Minibinder mutants against chemotaxis protein CheW

The binder covers a largely hydrophobic surface of CheW from Betaproteobacteria, formed by several strands, a long loop and the end of a helix. The structures and the effects on binding described here are all computed, not measured.

Target sequence: MTANTIEQASLHEYLAYSLGEEGFAVDILKVREIRGYEPPTRIAGAPAHIRGVIDLRGTIVPIVDMRIHAGFANPKLDDSTVVIILDLGQRMVGMVVDGVSDVMRIGAKDIRPVPEMNGFDADYLTGLATHDGAMLMVVDVAALFRTMAGTAAVAEAA

Starting binder: NLSKSEEEEYKERLRKKLKKEFKKLYKEFEKTKDKDRKKELLEEMKEVIEEAIEKLGADNPLFFLFFFAKAYFLFYNQ

The two are predicted to dock like this:
Amino acid sequence: MTANTIEQASLHEYLAYSLGEEGFAVDILKVREIRGYEPPTRIAGAPAHIRGVIDLRGTIVPIVDMRIHAGFANPKLDDSTVVIILDLGQRMVGMVVDGVSDVMRIGAKDIRPVPEMNGFDADYLTGLATHDGAMLMVVDVAALFRTMAGTAAVAEAA
Amino acid sequence: NLSKSEEEEYKERLRKKLKKEFKKLYKEFEKTKDKDRKKELLEEMKEVIEEAIEKLGADNPLFFLFFFAKAYFLFYNQ
């Protein structure tokens, strides 16, 4: 089975996660692992949303606090706080979220494209899905982190 | 001529100010039943996002873009 074939067979499976009261979904094929939050190694001068870096089996992985980056107030660290380690191909990023819930199937026909938004390039917003009565924003994390300030600089400094 | 640290502090203060303004507009959007008022609030939210992009750069407005996309979708697709 080729990598392309595996990718096609798994296009409709997502990991649901939360930031505050809002639900999100990420393609499970981008998820390397999920772990409880532990403070990463801090990098002096990093933007507030960059908590630091970790050494994941020889790879330096920047840890991005998505509650801070997305602008949610009072990012709490508690028992539900987790880091989703993402494999974005040429690099890895850990994103800190308020919680994860399920791996779920969402059909392509159930992801409603985001309406065109005047003056905004939000290509990382794949669409909105409703699953079991909850609305989830489906996010293309490769697109989201491709241009995020600080992730490349922190990796270079480490 | 701001230092790197002073520029980051200015941007953080501005981001907090714009976020507070945006949250107020979004809360009113959720509460109002008047379709014309909802449309006005979408335009006001758009103006806040435009200021954020201009002054803070494209990689800072995720909060605004996420909630604006949700509001826009709900207004035009429900």

The 78-residue binder initially meets the target mostly through its third helix, with single residues of helices 1 and 2 joining in. Mutated positions always belong to the binder. Each mutant is made from, and compared with, the baseline, the best design up to that point.

1. F to V at position 67 and F to E at position 68 replace helix 3 rings that touch target E22 and M117, respectively. The pair likely disfavors complex formation, and strongly. The mutant cannot be placed reliably on the target. Lost ring surface and a charge beside the nonpolar methionine are both plausible causes.

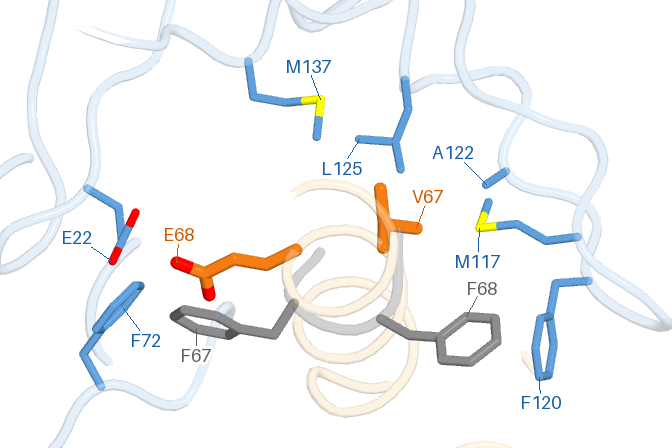
F to V at 67 and F to E at 68, overlaid on the baseline pose near target E22, F72 and M117, with old side chains gray, new ones orange and target residues blue. Throughout, dashed lines are the polar contacts of just the one model drawn; the text follows the consensus of the predictions, so the two can differ.

2. K to A at position 19 removes a helix 1 side chain that hydrogen-bonds to the backbone of target G71, while F to I at position 68 changes the residue against target M117. In silico, affinity declines relative to the baseline. No dependable binding mode emerges. Isoleucine keeps position 68 nonpolar, so its shape may matter, though the missing lysine could also be responsible.

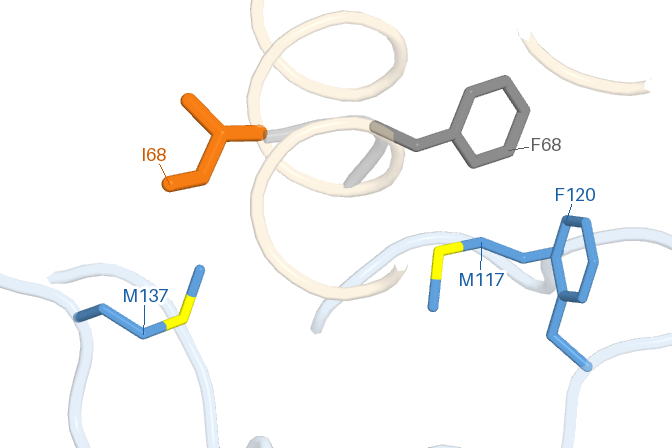
F to I at 68, overlaid on the baseline pose, with target M117, F120 and M137.

3. K to F at position 19 alters the same partner of target G71. It comes with K to L at position 46 and I to K at position 49, helix 2 sites without lasting target contact. Interaction is predicted to be heavily disfavored, and the binder's placement is uncertain. Phenylalanine cannot donate the lysine's hydrogen bond, and the other mutations might disturb the helical bundle.

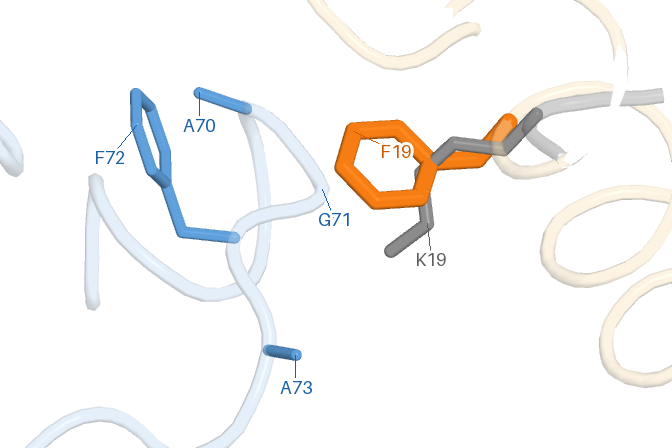
K to F at 19, with target A70, G71 and F72.

4. E to R at position 8 changes a helix 1 residue with no stable target contact, and L to P at position 62 changes one touching target A70. When both enter the baseline, predicted binding improves, so they are carried forward. R8 makes no lasting contact, while P62 meets target H69, A70 and Y124. Binder L65 and F66 also reach Y124, although F66 leaves target E22. Proline suits the first turn of a helix and may seat helix 3 more snugly, but it is not tested alone.

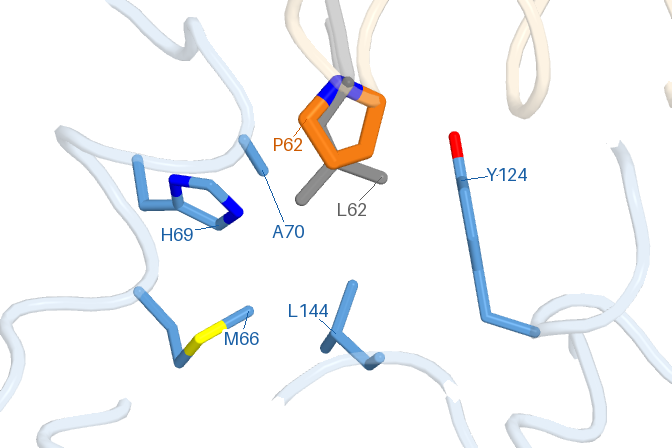
L to P at 62, with target H69, A70 and Y124.

5. F to H at position 67 replaces a ring against target E22 and F72. K to L at position 70 replaces a lysine that forms a salt bridge with target E22 and lies along M135 and M137. The modelled mutations may render the binder far less potent than the baseline. No trustworthy complex is found. Leucine could still cover the methionines, but it cannot balance the glutamate's charge, and histidine is more polar than the ring it replaces.

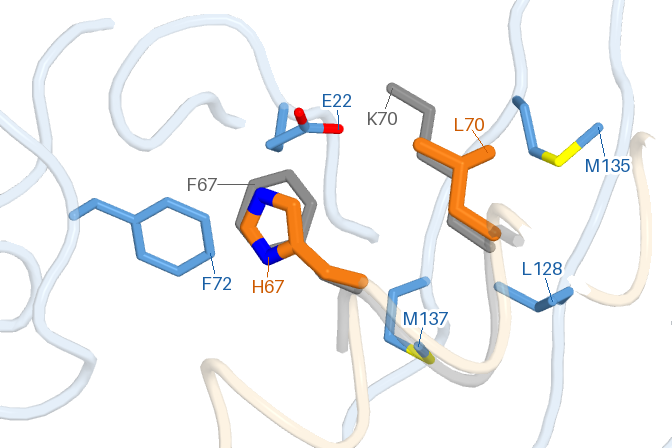
K to L at 70 and F to H at 67, with target E22, F72, M135 and M137.

6. K to F at position 70 swaps that salt-bridging lysine for a ring, and F to Q at position 73 removes a ring touching target R112, L128 and M135. Together they likely work strongly against complex formation. The binding mode is unresolved. The mutant probably mismatches both sites, offering a nonpolar group to the glutamate and a polar one to the leucine and methionine.

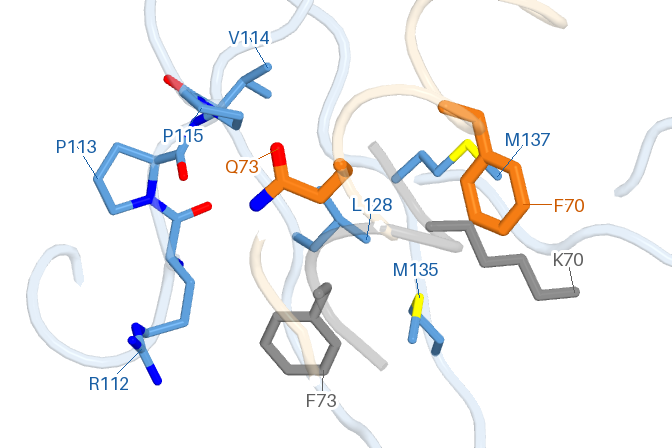
K to F at 70 and F to Q at 73, overlaid on the baseline pose, with target R112, L128 and M135.

7. D to G at position 59, a loop site without firm target contact, accompanies F to M at position 66 and F to Y at position 68. Binder F66 nestles among target F24, Y124, L125, M137 and V139, and F68 touches target M117. Computed affinity falls below the baseline's. M66 keeps Y124 and V139 and reaches L144 but loses the rest, while Y68 adds target F120. The hydrogen bonds to target A70 and G71 disappear, and binder E30 approaches the like-charged target E22. Poorer filling of the F66 pocket may be the reason.

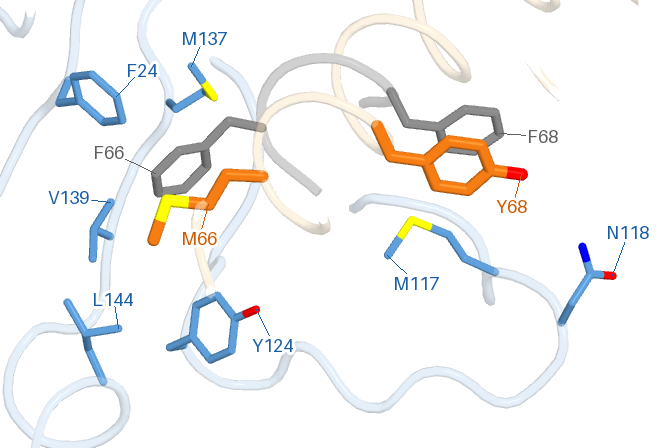
F to M at 66 and F to Y at 68, with target F24, M117, Y124 and V139.

8. L to H at position 65 and F to T at position 66 change neighbors that together cover target F24, F120, A122, Y124, L125, M137 and V139. Interaction is expected to be sharply disfavored. The model settles on no credible arrangement, probably because both replacements bring polar groups into the hydrophobic center of the interface.

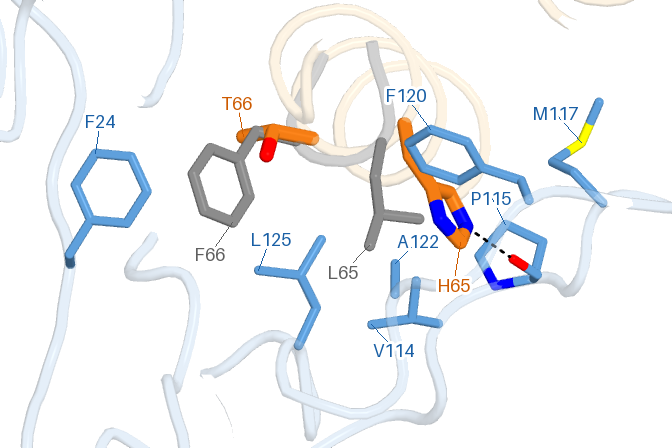
L to H at 65 and F to T at 66, with target F24, F120 and L125.

9. K to T at position 19 shortens the hydrogen-bond donor to target G71, and L to V at position 65 shortens the residue against target F120, A122, Y124 and L125. Predicted binding holds about steady, and the baseline is unchanged. T19 simply touches G71, and V65 meets target M117, A122 and Y124. Binder F63 loses its backbone hydrogen bond to target A70, while binder R8 gains one to target G45. A smaller nonpolar residue seems tolerable at 65, and the lysine's bond is not indispensable here.

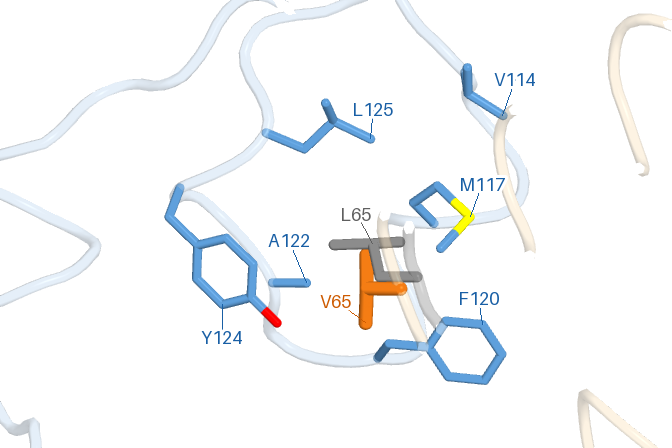
L to V at 65, with target M117, A122 and Y124.

10. N to M at position 60 changes a loop residue that grazes target F120. F to Y at position 73 alters the ring against target R112, L128 and M135, and N to Y at position 77 replaces a hydrogen-bond partner of R112. The three may make the binder more potent in the model, and they join the baseline. M60 rests against F120, and Y77 against R112. Y73 keeps the old contacts and adds a hydrogen bond to target T130. Tyrosine seems apt where a nonpolar patch has a polar rim, though the credit cannot be divided.

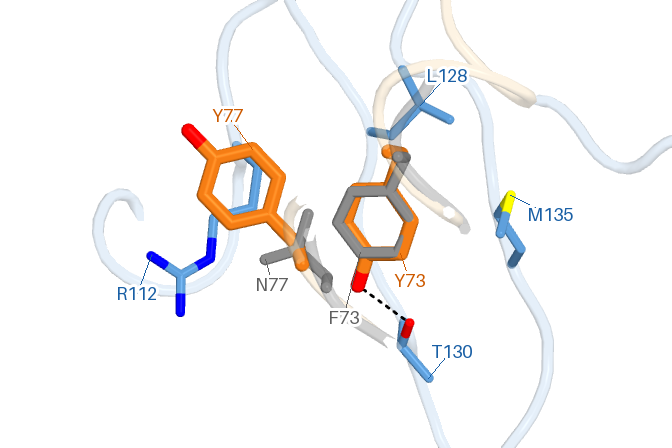
F to Y at 73 and N to Y at 77, with target R112, L128, T130 and M135.

11. L to K at position 65, F to M at position 66 and F to I at position 67 alter a stretch covering target E22, F24, F72, F120, Y124, L125, M137 and V139. The set likely disfavors complex formation by a wide margin. The binder shifts, and K65 leaves its former partners for target A122 and the backbone of D121. M66 loses F24, F72 and L125, and I67 trades F72 for M137. A new hydrogen bond to D121 apparently cannot repay the lost hydrophobic contact.

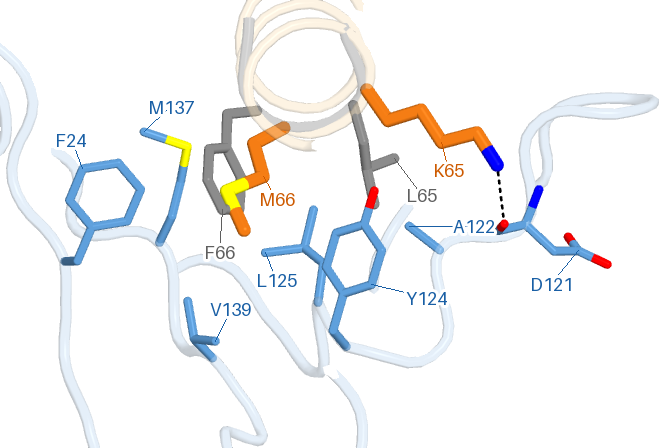
F to M at 66 and L to K at 65, with target F24, D121, Y124 and L125.

12. L to P at position 65 changes the residue against target F120, Y124 and L125, and Y to N at position 77 reverts the one against target R112. In silico, affinity drops far below the baseline's. The binder moves, P65 loses Y124, N77 holds no lasting contact, and binder F63 loses its backbone bond to target A70. Sitting deeper in helix 3 than P62, this proline may distort the helix.

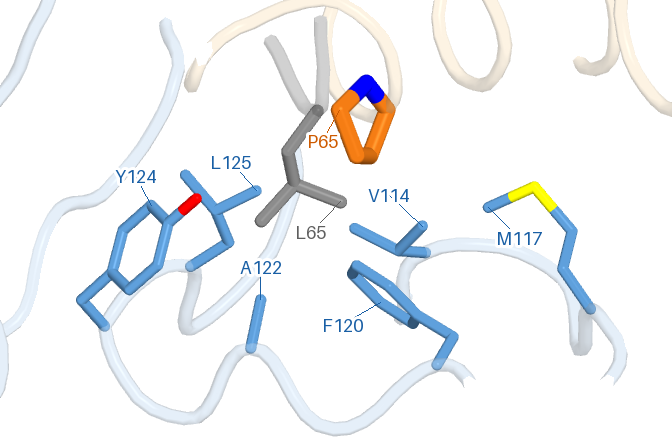
L to P at 65, with target F120, Y124 and L125.

13. I to A at position 49 trims a helix 2 residue without stable target contact, and F to Y at position 68 adds a hydroxyl to the ring against target M117. Interaction is predicted to be favored, and this mutant becomes the baseline. Y68 touches target P115 as well as M117, which A49 just brushes. Binder E50 hydrogen-bonds to the backbone of target N118, and binder I53 gains target M117 and G119. The small alanine may let helix 2 approach the loop. Y68 also appeared in mutant 7, so its value may depend on its company.

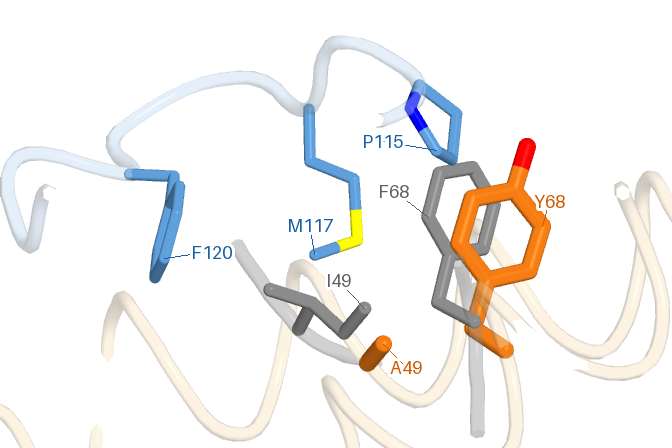
F to Y at 68 and I to A at 49, with target P115, M117 and F120.

14. D to G at position 59, which has no firm target contact, is paired with F to M at position 66, whose ring touches target F24, Y124, L125 and M137. With these in the baseline, predicted binding declines steeply. M66 keeps all but Y124, which binder P62 and L65 also lose. The ring may organize packing around that tyrosine, although glycine could also loosen the loop before helix 3.

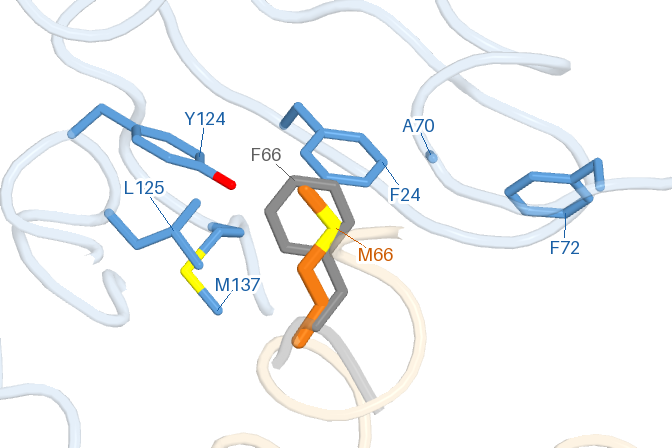
F to M at 66, with target F24, Y124, L125 and M137.

15. K to R at position 16 in helix 1 and D to G at position 59 affect sites without lasting target contact. L to K at position 65 replaces the residue against target M117, F120, Y124 and L125. The model suggests a much less potent binder. K65 retains only F120 and again hydrogen-bonds to the backbone of target D121. As in mutant 11, a charged tip seems poorly suited to this hydrophobic site.

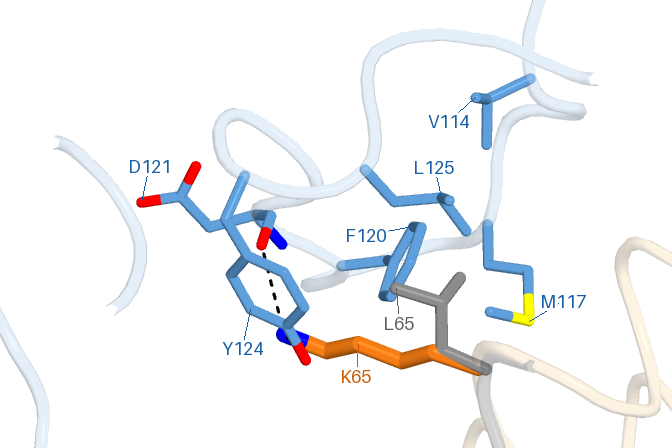
L to K at 65, with target F120, D121, Y124 and L125.

16. P to R at position 61 changes a loop residue skimming target H69, A70 and G71, and L to Q at position 65 changes the same central leucine. Y to W at position 73 enlarges the ring that touches target L128 and M135 and bonds to T130. The combination likely disfavors complex formation greatly. R61 reaches target F120, and W73 keeps the tyrosine's contacts and adds target A134. Q65 bonds to target D123 but loses M117 and Y124, and binder F63 loses its bond to target A70. The polar glutamine is a likelier cause than the tryptophan.

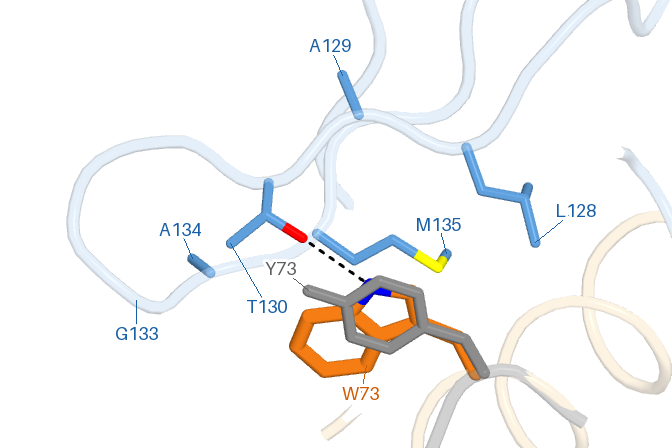
Y to W at 73, with target L128, T130, A134 and M135.

17. F to M at position 66 and F to I at position 67 replace rings touching target F24, Y124, L125 and M137, and target E22 and F72, respectively. Computed affinity ends up far below the baseline's. M66 retains only F24 and M137, and I67 only E22. Both are still nonpolar, suggesting that this surface needs the breadth of aromatic rings.

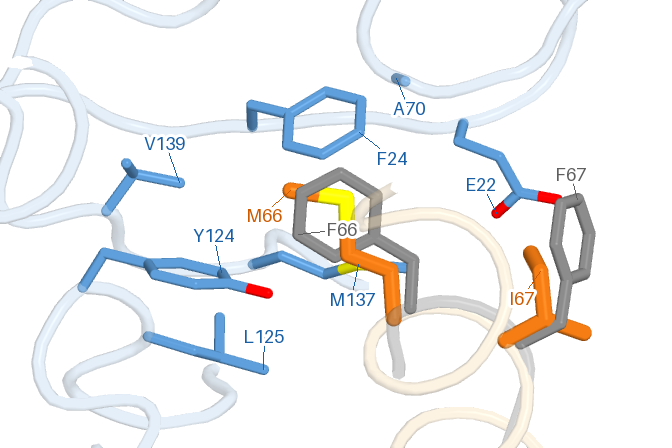
F to M at 66 and F to I at 67, with target E22, F24, Y124 and M137.

18. K to R at position 46 changes a residue now touching target M117. F to P at position 63 changes the one whose backbone bonds to target A70, and K to H at position 70 changes the salt-bridge partner of target E22. Interaction is predicted to be severely disfavored, with no reliable placement. Proline has no backbone NH to donate, and histidine is shorter than lysine and mostly uncharged, so either could be responsible.

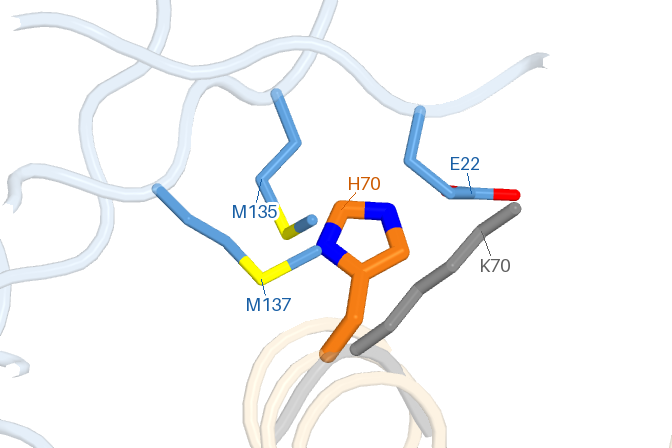
K to H at 70, overlaid on the baseline pose, with target E22, M135 and M137.

The best design is mutant 13, which is predicted to bind far better than the start, with a confidently modelled interface. It carries R8, A49, M60, P62, Y68, Y73 and Y77.

Final binder: NLSKSEEREYKERLRKKLKKEFKKLYKEFEKTKDKDRKKELLEEMKEVAEEAIEKLGADMPPFFLFFYAKAYYLFYYQ

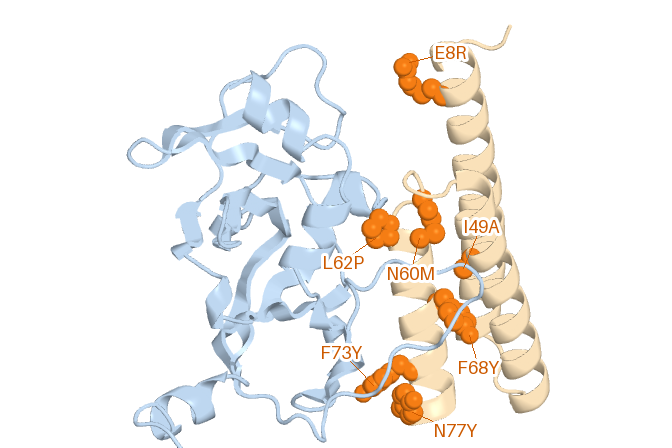
The whole final complex, with the target pale blue, the binder pale orange and side chains that differ from the start as orange spheres.

The predictions favor a hydrophobic center on binder helix 3: leucine or perhaps valine at 65, facing target M117 and Y124, phenylalanine at 66 among target F24, Y124, L125 and M137, and phenylalanine at 67 beside target F72. Around it they favor lysine at 70 for target E22, proline at 62 against target H69 and A70, and a free backbone NH at 63. Tyrosines at 68, 73 and 77 suit target P115 and M117, L128 and T130, and R112, respectively. Alanine at 49 accompanies closer contact of binder E50 and I53 with the target loop.

Because mutations always came in groups, these individual preferences are inferences. On that footing, the predictions argue against polar residues or proline at 65, non-aromatic residues at 66 and 68, replacing the phenylalanine at 67, and giving up the positive charge at 70.